Q: What surface of the target does this binder cover?

A: The target is a peptidyl-prolyl cis-trans isomerase from Pseudomonadota. The binder, a four-helix miniprotein of 81 residues, lies across several of its strands and neighboring loops. Every structure here is computer-generated, and the binding effects are predicted from those structures rather than measured.

Q: The target sequence is: MQTIQSDAVVSFYYTLKNEQGEELESNQGHTPMAYLHGHNNMIPGLEAAMEGHAVGDEFTVTLSPEEGYGVREEGLEMKVPVKHLQGLPQGAKTWKPGMIALVETDQGRRHVTVVKMGRFMITVDTNHPLAGQTLSYDIKIEDIRAASDDEIAHGHAHGVGGHHHD

The starting binder is: SAREERLERLRRLYAWAAGAGGGVLGRQLMEQRLPELETRAELQVMLDAVEVAIDANRDHPFRLRGFEELRRRVERRIREA

Predicted complex (target, then binder):
């Protein structure tokens, strides 16, 4: 029985849920996701949990904040001028708490979450939107194949996520 | 409005996907959803997230190349929309 090991290309379906059990995303109804195992192509905790499973296995992976998108850090709120927030949805007149905005930083563009509205300044949280959350992945393994020499040399599965002419 | 709510849901989803560790799952999510986006506003939401992902992955050559390829696809769709 073939199991997930390094240098396997694994295809799978998932449903991602938050700690309240709300579905955040799923690829059911789409083509399976695929990745080259053992090459740091997925969240480490999720990749570790895939190891050893076989085609047809269904299982749940629960990731603590440390294993997922990080613990929520205090002190990552900042005030920014309203005019420096980008990405106000078309048709919206103003920002509201909970909205995701873009800000330009010295290290590039970042998504931030609006926390509190002031008259000319908005308090934003620069934590990743899923930081501090326990996340659950319901996984079904669809296929396992050996990677080609080219896939191993490149460190990722071919044909996954783009136009590649090899 | 319903359109505003849809755009906000997409922005939250792609902000989440752009920051996913490993990069591959988030990129594939966006690639699978790209054909479903119909308006310039929707495509812009994805482009914004791809730009964030590019900036976040500048030290990871394989992830960076993948997101740069996705950026070109999204930009083409915006020009065609």
């Amino acid at each position: 029985m073939q199991t997930i090991q390094s240098d396997a290309v694994v295809s799978f379906y998932y449903t991602l849920k938050n700690e309240q059990g709300e579905e955040l995303e799923s690829n059911q109804g789409h083509t399976p996701m695929a990745y080259l195992h053992g090459h740091n192509n997925m969240i480490p905790g999720l990749e570790a949990a895939m190891e050893g499973h076989a085609v047809g296995d269904e299982f749940t992976v629960t990731l603590s904040p440390e294993e997922g998108y990080g613990v929520r850090e205090e002190g990552l709120e900042m005030k920014v001028p309203v005019k420096h927030l980008q990405g106000l949805p078309q048709g919206a007149k103003t920002w509201k708490p909970g909205m995701i905005a873009l800000v330009e930083t010295d290290q590039g563009r970042r998504h931030v979450t609006v926390v509190k509205m002031g008259r000319f300044m908005i308090t934003v949280d620069t934590n990743h939107p899923l930081a501090g959350q326990t996340l659950s992945y319901d996984i079904k393994i669809e296929d396992i194949r050996a990677a080609s020499d080219d896939e191993i040399a490149h460190g990722h599965a071919h044909g996954v996520g783009g136009h590649h002419h090899d | 409005s319903a359109r505003e709510e849809r755009l906000e849901r997409l922005r939250r989803l792609y902000a989440w996907a752009a920051g996913a560790g490993g990069g591959v799952l988030g990129r594939q999510l966006m690639e699978q959803r790209l054909p479903e986006l119909e308006t310039r506003a929707e495509l812009q939401v994805m482009l914004d997230a791809v730009e964030v992902a590019i900036d976040a992955n500048r030290d990871h050559p394989f992830r960076l190349r993948g997101f740069e390829e996705l950026r070109r696809r999204v930009e083409r769709r915006i020009r065609e929309a």

Does W16R, in helix 1, raise, lower or preserve binding?

A: It lowers predicted binding sharply. W16 rests against target L16, Y69, H128 and L130 and hydrogen-bonds to Y69. With arginine, the binder cannot be placed reliably, perhaps because the starting design depends on that aromatic packing.

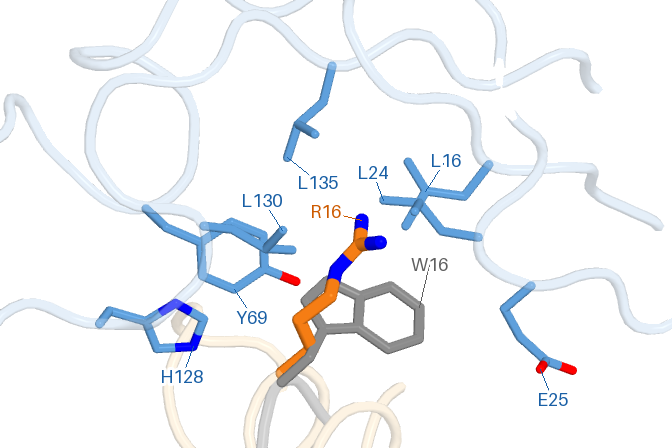
W16R overlaid on the earlier pose near target L16, Y69, H128 and L130, with the old side chain gray, the new one orange and target residues blue. Throughout, dashed lines are the polar contacts of just the one model drawn; the text follows the consensus of the predictions, so the two can differ.

Q: Is binding preserved with G21M, G22Q and D48L?

A: No, it's predicted to fall steeply, with no dependable pose. The loop glycines graze target N41, M42 and I43, while D48 in helix 3 meets target L102. Larger side chains may crowd the loop, though the three effects cannot be separated.

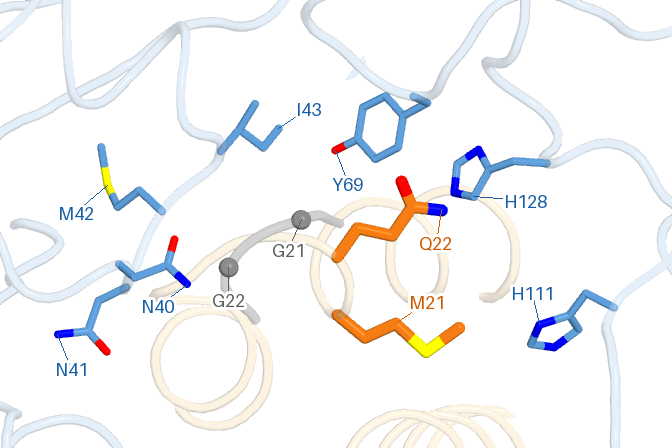
G21M and G22Q overlaid on the earlier pose near target N41, M42 and I43.

Q: Does Q32F with E51A weaken or strengthen the association?

A: It greatly weakens the modelled association, leaving the placement uncertain. Q32 in helix 2 hydrogen-bonds to target T31 and lies against target M33; E51 in helix 3 forms a salt bridge with target R109. Neither replacement side chain can supply those polar interactions.

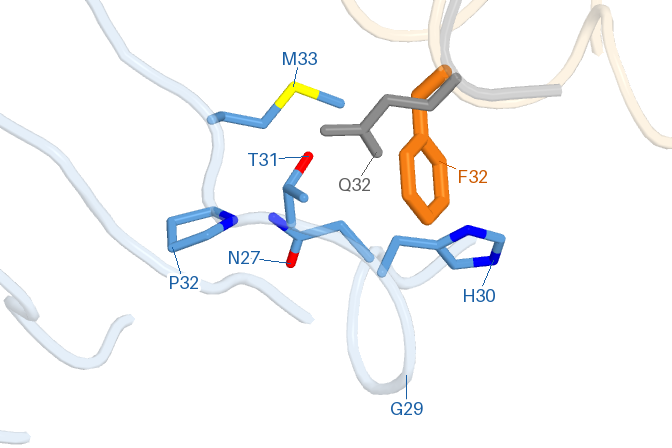
Q32F overlaid on the earlier pose near target T31 and M33.

Q: What does R27W with A49Q do to binding?

A: Predicted binding drops heavily, and no convincing pose emerges. R27 in helix 2 hydrogen-bonds to the backbone of target G161, and A49 in helix 3 brushes target H111. Either bulky replacement might fit poorly.

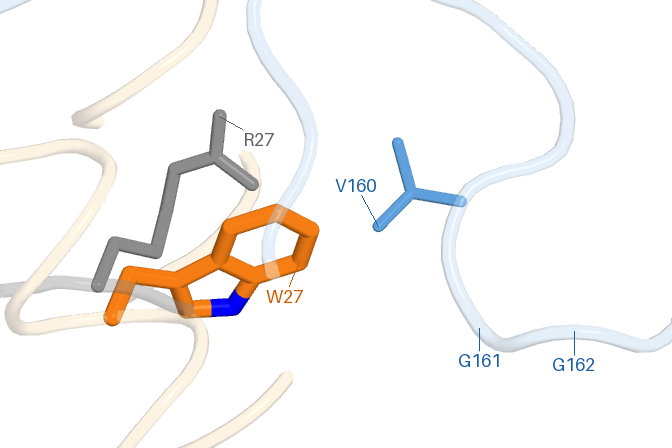
R27W near target V160, G161 and G162.

Q: Is binding preserved in the L29F variant?

A: Preserved and improved, by prediction. In helix 2, leucine contacts target E25; phenylalanine keeps that contact and also reaches target M33. Aromatic rings pack well against methionine, which plausibly outweighs two losses elsewhere: W16's hydrogen bond to target Y69 and R33's salt bridge with target E25. This variant becomes the incumbent, the best design so far and the base for further substitutions.

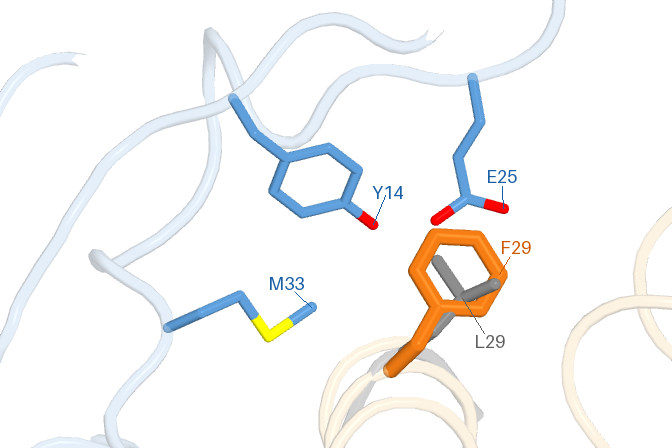
L29F near target Y14, E25 and M33.

Q: Do R11K, Q32Y and E36S together weaken or strengthen the association?

A: They weaken it severely in the prediction, with no trustworthy pose. In the incumbent, R11 lies against target P89 and I100, Q32 hydrogen-bonds to target T31, and E36 to target H30. Serine may be too short and tyrosine too large to keep those bonds.

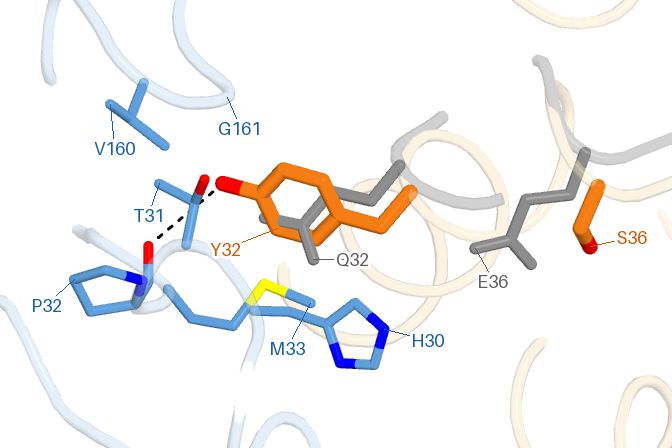
Q32Y and E36S near target H30, T31 and M33.

Q: Does combining E4V, W16R and G66E raise, lower or preserve binding?

A: It raises predicted binding, and all three join L29F in the incumbent. In helix 1, E4 touches only target A92, whereas valine nestles against target P89, G91 and A92, and binder L7 gains contact with target Q90. R16 keeps tryptophan's contact with target L130 and adds a hydrogen bond to the backbone of target L24. Position 66, in helix 4, has no consistent contact either way.

W16R alone fares badly in the starting design, but here tryptophan has already lost most of its contacts, so replacing it may cost less. The accompanying substitutions could also compensate.

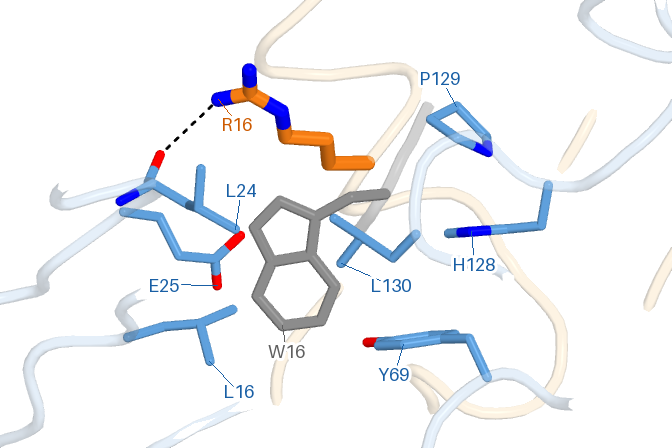
W16R near target L24, Y69 and L130.

Q: Is binding preserved with R3V?

A: No, computed binding is much reduced, and the binder sits differently. R3 in helix 1 only skims target Q90, and valine makes no lasting contact. So small a contact doesn't explain so large a loss.

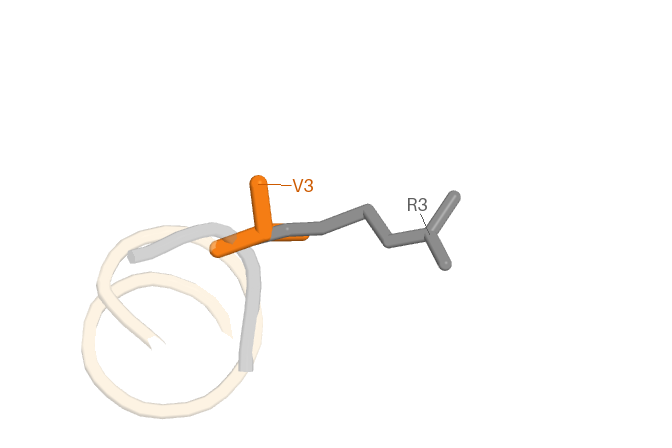
R3V, with the old binder overlaid on the new pose and no target residue close enough to draw.

Q: Does V24L weaken or strengthen the association?

A: It weakens the predicted association drastically. V24 in helix 2 sits against target N41, and leucine yields no reliable pose. Both are hydrophobic, so the longer side chain's shape is the likely problem.

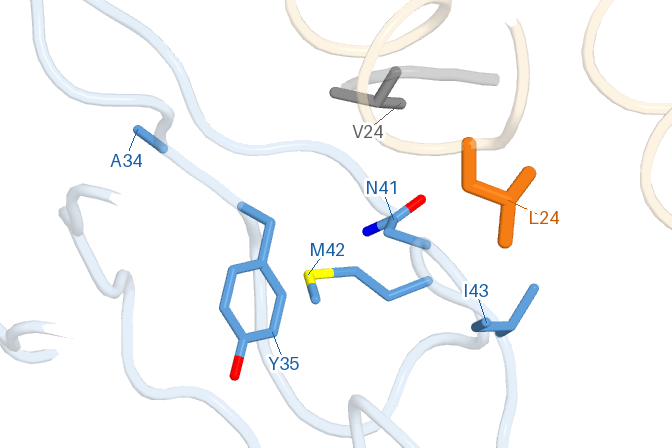
V24L near target Y35, N41 and I43.

Q: Does R27I with E66R raise, lower or preserve binding?

A: It preserves predicted binding at about the same level. Neither position holds a steady target contact before or after, which may explain the tolerance. The incumbent stays.

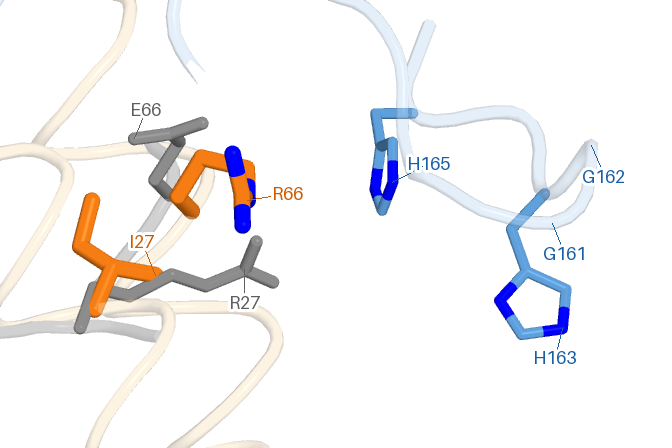
R27I and E66R near target G161, G162, H163 and H165.

Q: Is binding preserved in the R33K variant?

A: No, it's predicted to be far weaker. R33 in helix 2 hydrogen-bonds to the backbone of target S26 and leans on target H30; lysine merely grazes that histidine. The charge is unchanged, so arginine's reach and flat hydrogen-bonding group probably matter.

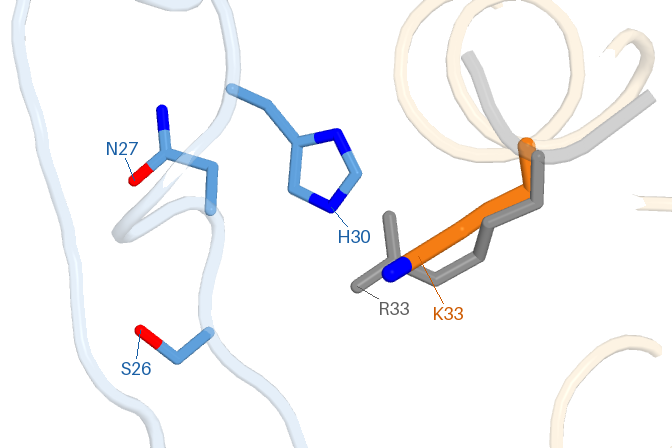
R33K near target S26, N27 and H30.

Q: Does Q32N weaken or strengthen the association?

A: It weakens the modelled association greatly, leaving no secure pose. Glutamine fits against target H30, T31 and M33 and hydrogen-bonds to the T31 backbone. Asparagine has the same amide on a chain one carbon shorter, suggesting that reach is critical.

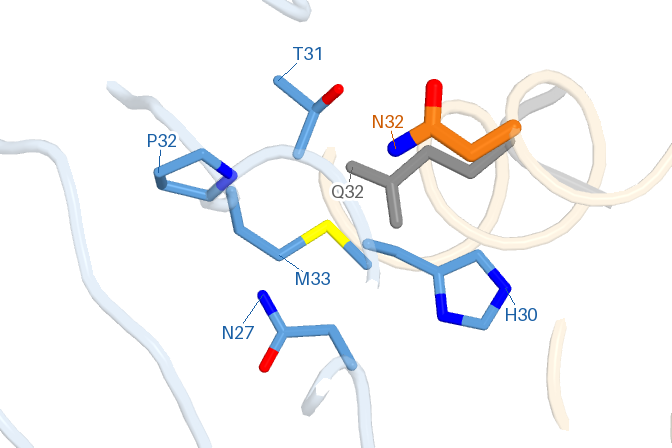
Q32N overlaid on the earlier pose near target H30, T31 and M33.

Q: How does V4R affect binding?

A: It lowers expected binding sharply. Of valine's contacts with target P89, G91 and A92, arginine retains only A92, and binder L7 also loses target P89. This loop seems to suit a compact nonpolar side chain better than a long charged one.

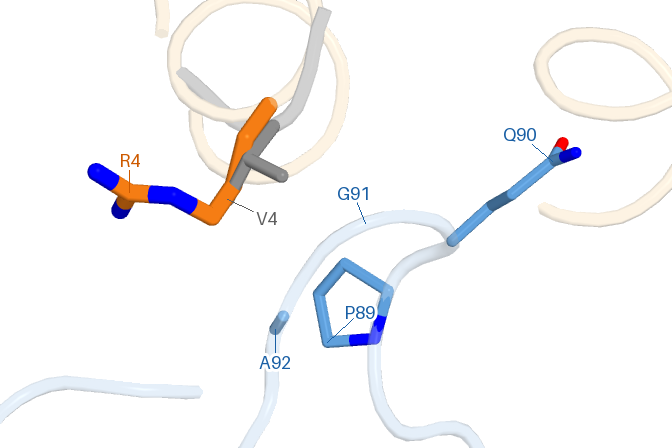
V4R near target P89, Q90, G91 and A92.

Q: Is binding preserved with L13R and F62H?

A: Preserved and improved in the prediction, so both enter the incumbent. L13 in helix 1 lightly touches target L24 and E25, while arginine has no steady partner. F62 in helix 4 rests on target H156, while histidine only brushes target H154 and H156. These contacts don't explain the gain, and neither substitution can be credited alone.

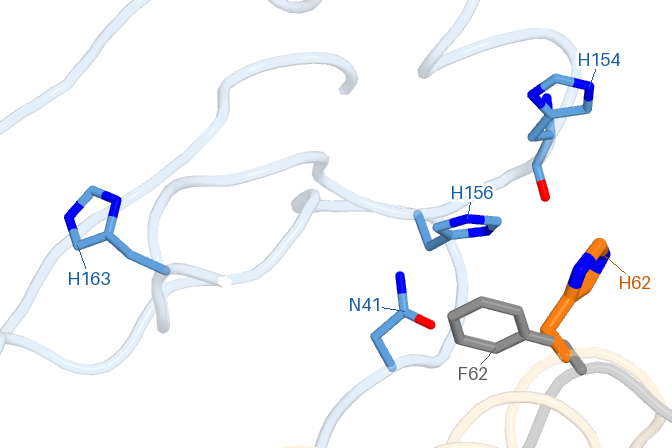
F62H near target H154 and H156.

Q: Does Q32M with R73H weaken or strengthen the association?

A: It weakens the computed association severely, and the pose is unresolved. Methionine approximates glutamine's length but lacks the amide that bonds to the backbone of target T31. R73 in helix 4 has no regular target contact, making Q32M the likelier cause, though it isn't isolated.

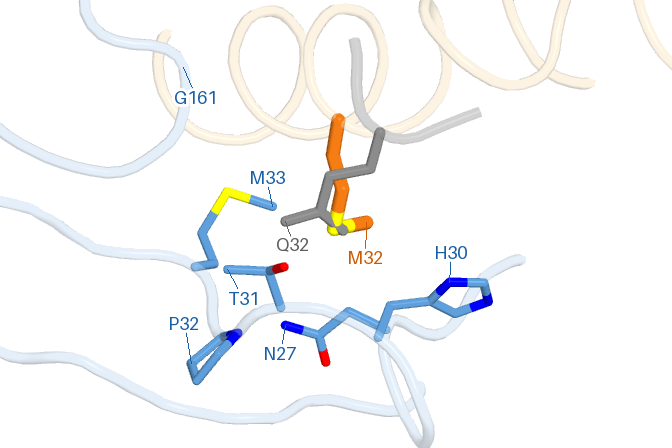
Q32M near target H30, T31 and M33.

Q: Does R3F with Q32N raise, lower or preserve binding?

A: It lowers predicted binding steeply, with no credible placement. In this incumbent, R3 lies against target Q90 and forms a hydrogen bond to it that a phenyl ring cannot. Q32N again shortens the side chain that reaches target T31, and could account for the loss by itself.

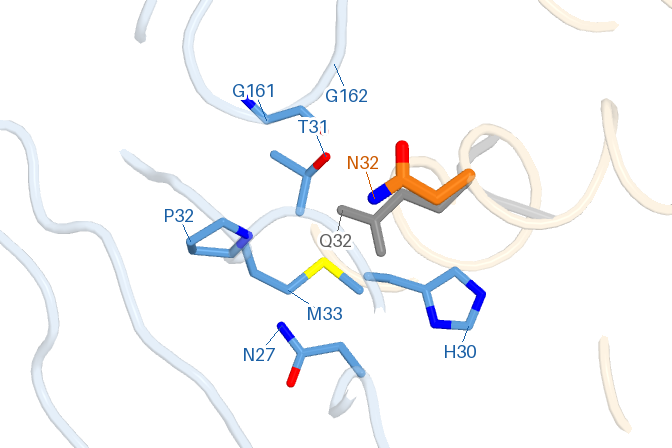
Q32N overlaid on the earlier pose near target H30, T31 and M33.

Q: Is binding preserved with E66Q?

A: Yes, essentially preserved, by prediction. Glutamate and glutamine both just skim target H156, so the charge appears to matter little. The incumbent keeps E66.

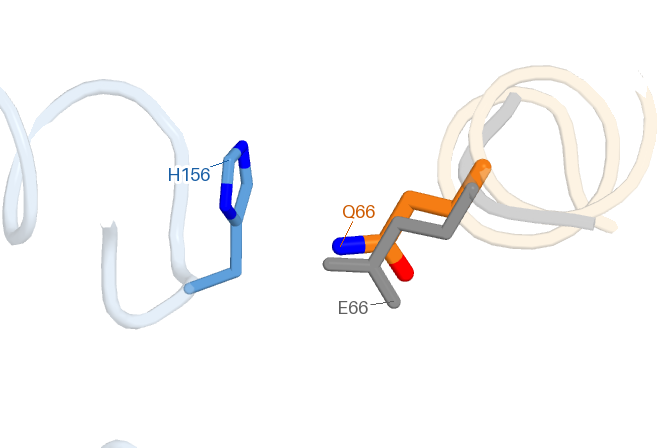
E66Q near target H156.

Q: Which design is best overall?

A: The one carrying E4V, L13R, W16R, L29F, F62H and G66E. Its predicted binding is far better than the starting design's, and its interface is modelled with confidence.

Its sequence is: SARVERLERLRRRYARAAGAGGGVLGRQFMEQRLPELETRAELQVMLDAVEVAIDANRDHPHRLREFEELRRRVERRIREA

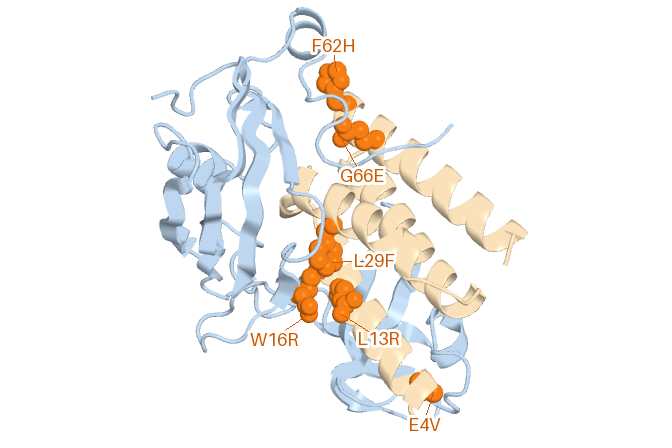
The final complex, with the target pale blue, the binder pale orange and side chains that differ from the start as orange spheres.

Q: What does this target want from a binder?

A: The predictions favor a closely fitted helix 2: compact V24 against target N41, aromatic F29 against target E25 and M33, glutamine at 32 to reach the backbone of target T31, and arginine at 33 for the backbone of target S26.

In helix 1, they favor small, nonpolar V4 against the target's P89 to A92 loop, and R3 beside target Q90. Arginine at 16 is accommodated near target L24 and L130, but appears in an improved design only alongside other substitutions. Helix 3 pairs acidic E51 and D55 with target R109 and sets V52 against that strand, although no variant isolates these contacts.

Position 66 tolerates different charges, and 27 accepts isoleucine once its target contact is gone. The predictions argue against replacing Q32 or R3, putting a long charged residue at 4 and, less certainly, enlarging the glycines at 21 and 22. Even conservative substitutions such as V24L, Q32N and R33K are strongly disfavored, suggesting that this surface needs the matching length and shape as well as the matching chemistry.